# Fitting a minibinder to the exposed strands of an Ig-like domain

An exposed β-strand poses a double chemical problem: its backbone needs hydrogen-bond partners, while its greasy and charged side chains need compatible neighbours. Here a 91-residue minibinder faces such strands on a bacterial Ig-like domain-containing protein from Paenibacillus dendritiformis. All structures and binding effects are computed, not measured.

Target: MTDTLLVPLFVPPNEVNARLAVNSPPEGSHRTALTLYNAGPADLQLGYGYDLYRAENENWVPVPFTQAVPAVGIHIEPGGTFDETITLPRGLESGRYRVVKRFSAFLSDKVVDLAADFEIQ

Starting binder: GLKNWLIVNVEVSSEEPLSEEEKEEIREKIKEVAEKYVKENPYSFDAEKLKELIIEALKEEFPGVKVEEINFDFLRADGDDESVRRFVLNR

Each step alters the parent sequence, the best design so far. Residues are the binder's unless marked as the target's.

## The sheet face and strand edges

Problem 1. V12 touches target M1, L75 meets target D113, and F87 lies against target Y53, W60, R98 and V100. Are V12R, L75Q and F87M together worthwhile?

Solution. Probably not; binding is predicted to fall. No reliable pose emerges. Losing the aromatic ring may matter, but the swaps cannot be separated.

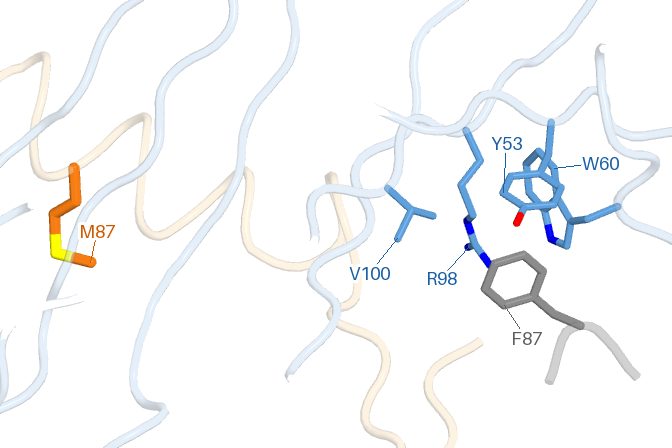
F87M overlaid on the parent's pose, with the old side chain gray, the new orange, and target Y53, W60, R98 and V100 blue. Each close-up shows one of several predicted models, with close polar atoms joined by dashes; the description keeps to bonds found in a majority of the models.

Problem 2. E15 has no steady contact, R86 bonds to target E58 and N59, and F87 covers the patch around target W60. How do E15D, R86K and F87L alter the interaction?

Solution. The predicted interaction is diminished, and its geometry is uncertain. Preserving charge and greasiness may be insufficient when shapes change.

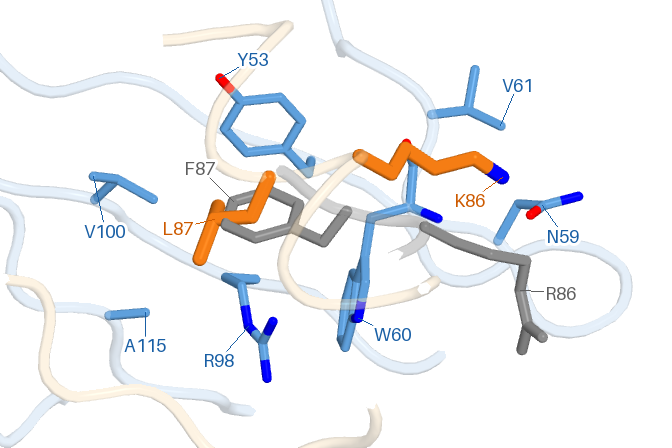
F87L and R86K overlaid on the parent's pose, near target Y53, N59 and W60.

Problem 3. L2 lacks a steady partner, I26 touches target M1, and R91 pairs with target D113 beside target Y53 and R102. Do L2F, I26S and R91D improve binding, or are they a liability?

Solution. They are a predicted liability. No dependable structure results, though placing an acid near target D113 could contribute.

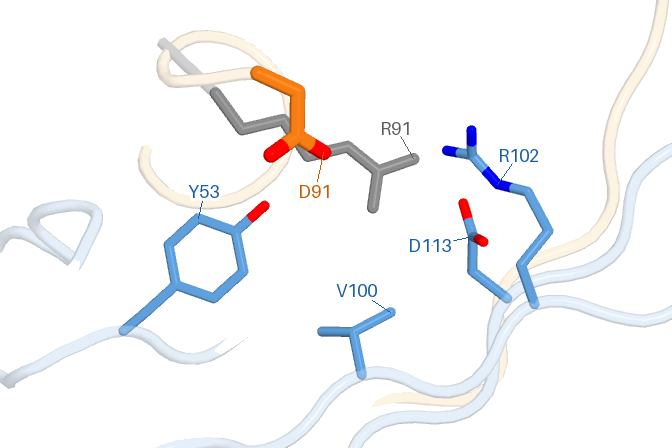
R91D overlaid on the parent's pose, near target Y53, R102 and D113.

Problem 4. L6 rests on target V7 and L9, V8 bonds to target L5's backbone, and R27 forms a salt bridge with target D3. Are L6F, V8A and R27K worthwhile?

Solution. Probably not; weaker binding is expected. The binder cannot be placed confidently, so a poorer fit along the strand is only a guess.

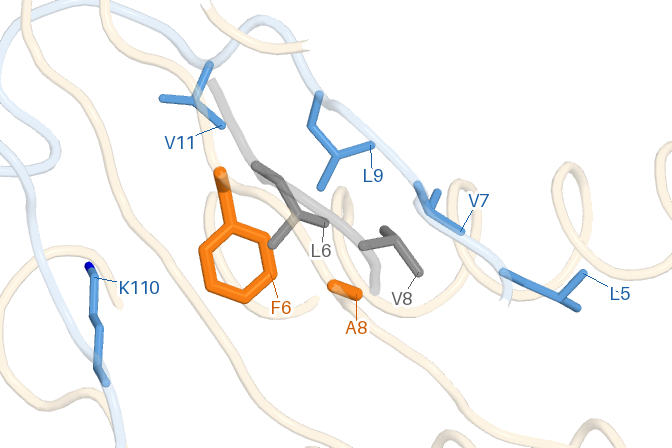
L6F and V8A beside target L5, V7 and L9.

Problem 5. R76 makes backbone bonds with target D113 and A115, touches target L114, and sits near the like charge of target R19. State the effect of R76L.

Solution. Modelled binding weakens, with no trustworthy pose. Any relief from repulsion seems outweighed, perhaps because arginine's long, flexible chain suits this edge better.

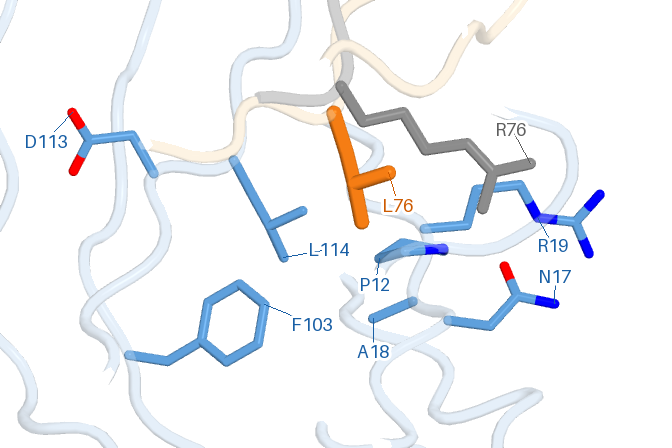
R76L beside target R19, D113 and L114.

## Along the target's first strand and following loop

Problem 6. The starting design is still the parent sequence. D81, in the third helix, has no steady target contact. Does D81E help or hurt?

Solution. It greatly improves predicted binding and is carried forward. E81 only grazes target L6, but V84 replaces V88 against that leucine, and R85 gains bonds to target D3 and T4. The helix may seat better, since glutamate favors helices more than aspartate does.

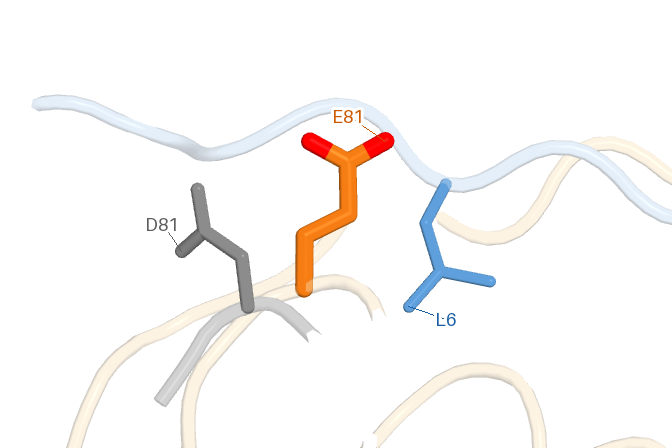
D81E beside target L6.

Problem 7. N4, in the first strand, bonds to target L9's backbone and touches target L9 and P12. Is N4A worthwhile?

Solution. Probably not; a large loss is predicted. A4 keeps target L9 but releases target P12. Y43 loses target V11 and N14, and F45 leaves target P13, suggesting that asparagine helps align the neighbouring loops.

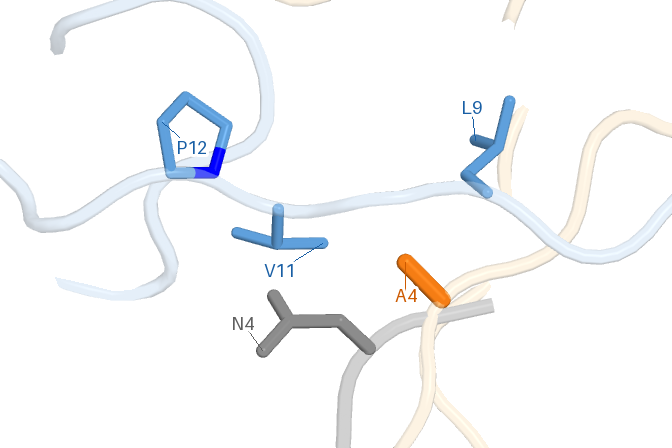
N4A beside target L9, V11 and P12.

Problem 8. K39, in the first helix, has no lasting target contact. State how K39Q alters the interaction.

Solution. The computed interaction is sharply diminished. Q39 has no steady partner either, so the contacts do not explain this.

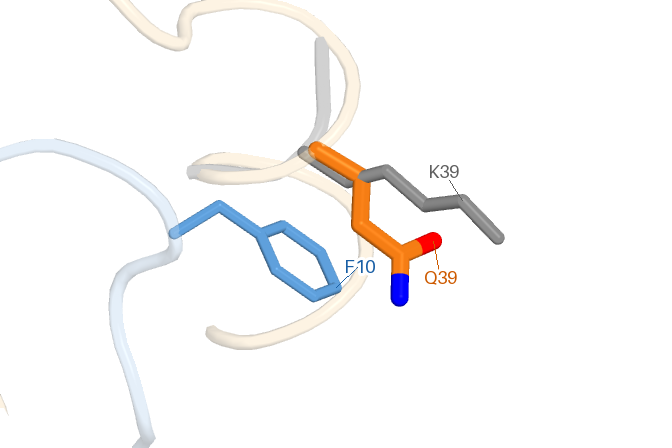
K39Q with target F10.

Problem 9. N9 hydrogen-bonds to target T4, R27 pairs with target D3, and F87 covers the target's W60 patch. Are N9H, R27L and F87Q an improvement or a liability?

Solution. They are a severe predicted liability, leaving no credible pose. Removing both a charge and an aromatic ring is plausibly costly, though no swap is isolated.

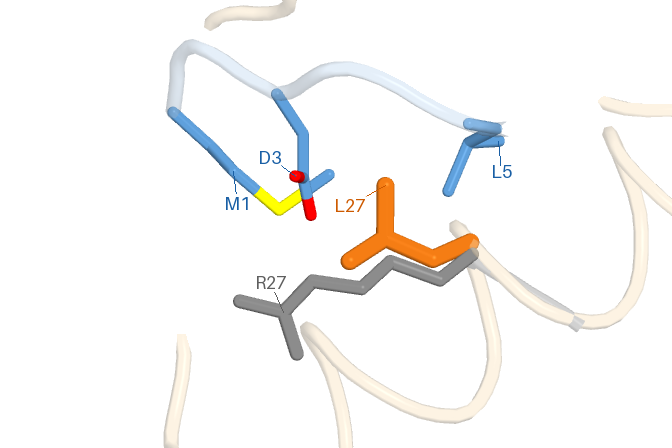
R27L overlaid on the parent's pose, near target M1, D3 and L5.

Problem 10. I7 skims target T4 and L5, I26 touches target M1, and F74 nestles among target L9, P13, V16 and V112. Are I7V, I26V and F74L worthwhile?

Solution. Probably not; predicted binding drops steeply. The valines roughly preserve their contacts, but L74 keeps only target V112 from that pocket and loses a backbone bond to target V111. An underfilled pocket is a plausible but unproven cause.

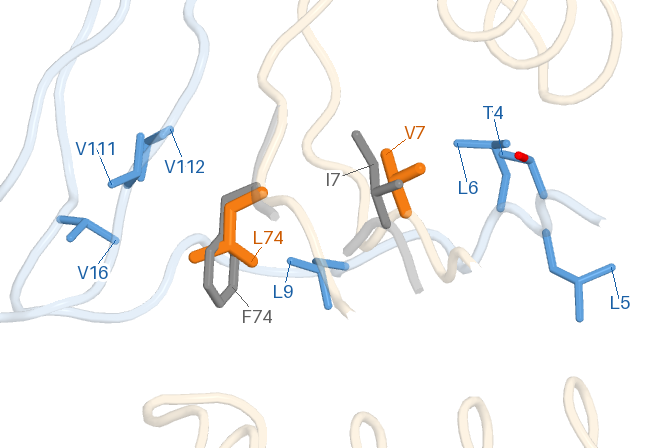
F74L and I7V with target T4, L5, L9, V16 and V112.

Problem 11. Loop residue Y43 touches target V11 and bonds to target N14's backbone. What does Y43P do?

Solution. It leaves predicted binding about the same and is not kept. P43 retains the bond and rests against target N14, while P42 takes over target V11, perhaps compensating for the lost tyrosine.

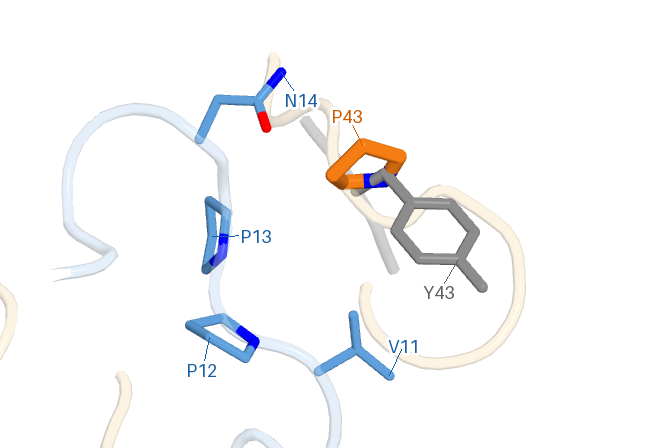
Y43P beside target V11, P12, P13 and N14.

## From the target's N-terminus back to the loop

Problem 12. V12 and K23 both touch target M1, and E35 meets target V7. Do V12T, K23G and E35Q help or hurt?

Solution. They improve modelled binding, and all enter the parent sequence. T12 keeps only its backbone bond to target M1, G23 scarcely reaches that residue, and Q35 stays on target V7. I26 loses its contact and R85 its salt bridge, so the contacts leave the gain unexplained.

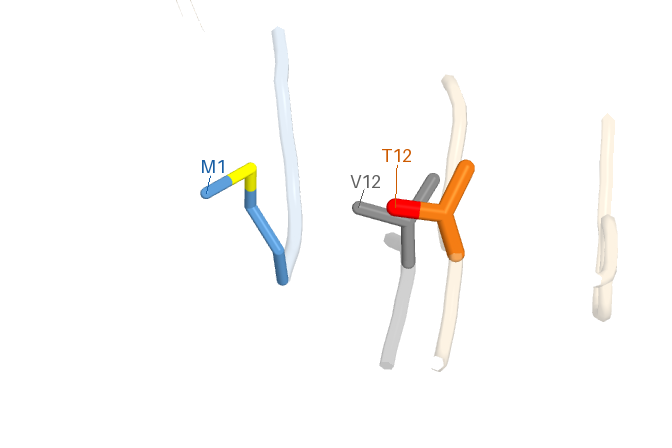
V12T beside target M1.

Problem 13. T12 bonds to target M1, Q35 touches target V7, and Y43 meets target V11 and N14. Are T12V, Q35E and Y43P worthwhile?

Solution. Not for binding; little change is expected, and the parent sequence stands. V12 and I26 regain packing against target M1, and P43 meets target N14. With two of step 12's swaps undone, K23G may explain that earlier gain, though Y43P clouds the comparison.

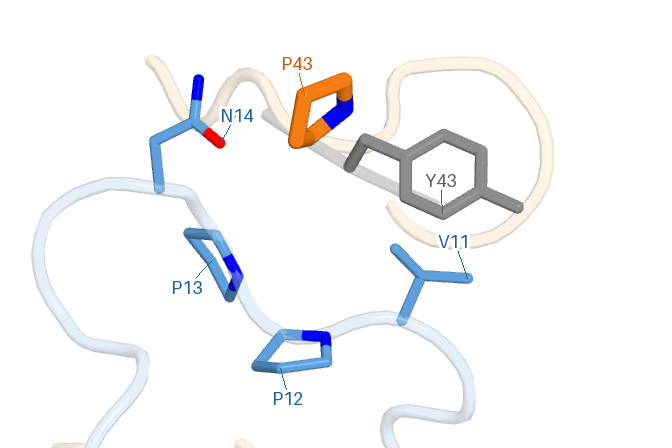
Y43P with target V11, P12, P13 and N14.

Problem 14. T12 holds target M1 through its backbone. State the effect of T12V alone.

Solution. The predicted interaction is essentially unaltered, so T12 stays. Packing against target M1 returns, as does R85's salt bridge with target D3, suggesting that these contacts add little here.

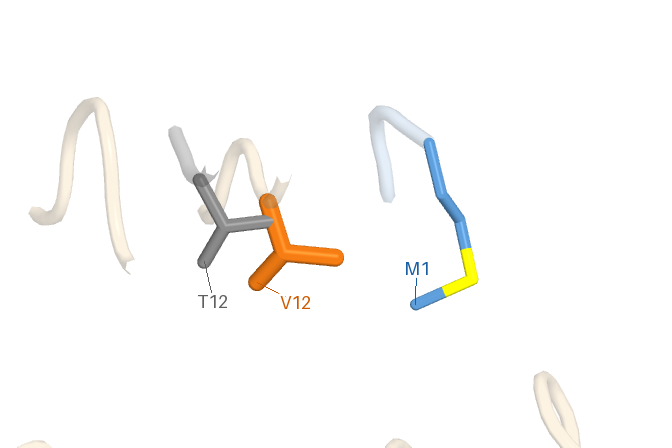
T12V beside target M1.

Problem 15. A34, in the first helix, just brushes target V7. Is A34Q an improvement or a liability?

Solution. It is a major predicted liability. No convincing pose remains; glutamine may be too large or polar for the gap between helix and strand.

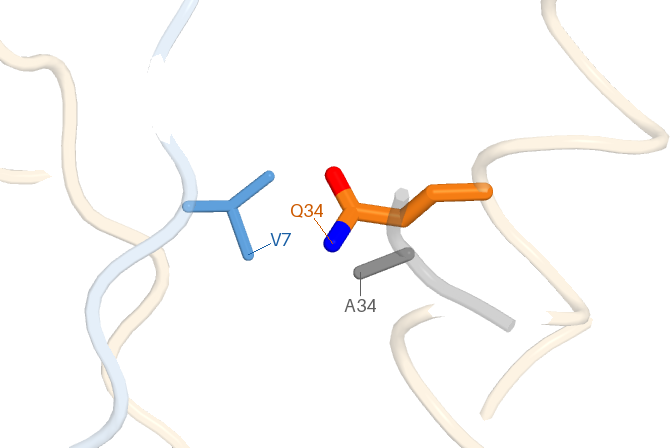
A34Q overlaid on the parent's pose, near target V7.

Problem 16. W5 lies on target L6 and P8, E11 skims target M1 and T2, and T12 bonds to target M1. Are W5L, E11I and T12W worthwhile?

Solution. Probably not; much weaker binding is predicted. W12 adds contacts with target M1 and D3, and I11 changes little, but L5 and V84 lose target L6 and N4 loses target P12. The losses may outweigh the additions, with no single swap clearly responsible.

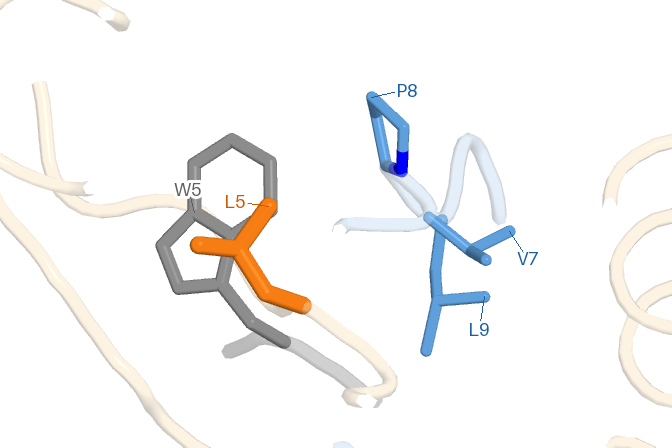
W5L near target V7, P8 and L9, with the old binder overlaid on the new pose.

Problem 17. K3 has no steady partner, T12 bonds to target M1, and Y43 meets target V11 and N14. How do K3Q, T12V and Y43P alter the interaction?

Solution. The computed interaction is enhanced, and all are kept. Q3 hydrogen-bonds to target L9's backbone and touches target F10, while V12 covers target M1 and P43 meets target N14. The latter two swaps look neutral in earlier steps, hinting at a role for glutamine's amide, but K3Q is not tested alone.

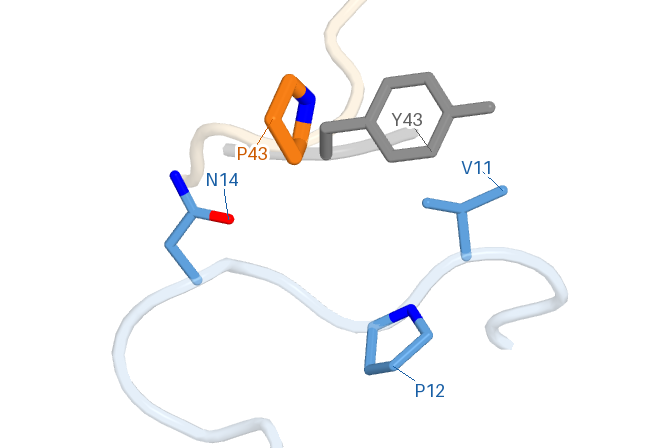
Y43P beside target V11, P12 and N14.

Problem 18. N4 still touches target L9 and P12. Does N4K help or hurt?

Solution. It hurts predicted binding greatly. K4 holds target L9 but loses target P12, the pose shifts, and P43 and F45 release target N14 and P13 respectively. As with alanine, the loops seem to need asparagine's particular fit.

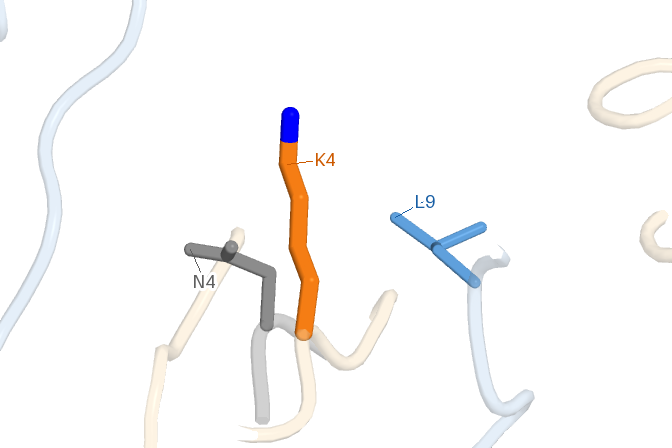
N4K beside target L9, with the old binder overlaid on the new pose.

## The whole interface

The best design comes from step 17. It carries K3Q, K23G, E35Q, Y43P and D81E, has a confidently modelled interface, and is predicted to bind far better than the start.

Final binder: GLQNWLIVNVEVSSEEPLSEEEGEEIREKIKEVAQKYVKENPPSFDAEKLKELIIEALKEEFPGVKVEEINFDFLRADGDEESVRRFVLNR

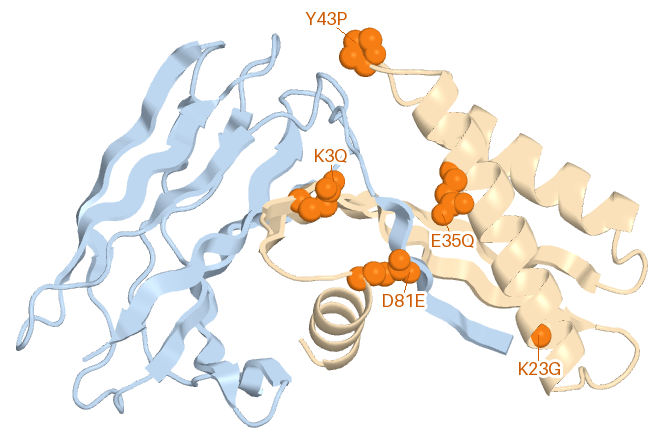
The final complex, with the target pale blue, the binder pale orange and side chains that differ from the start as orange spheres.

The predictions favor a binder that pairs backbones along two target stretches, M1 to L9 and D113 to A115. Single swaps support asparagine at binder position 4, a small alanine at 34, arginine at 76, glutamate at 81 and, for unclear reasons, lysine at 39. Grouped swaps suggest, less firmly, aromatic rings at 5, 74 and 87, glutamine at 3, glycine at 23, and arginines at 27 and 91 facing target acids.

Position 12 accepts valine or threonine, and 43 tyrosine or proline. The predictions argue against trimming the aromatic anchors, crowding target V7, or loosening the hold on the target loop from P12 to N14.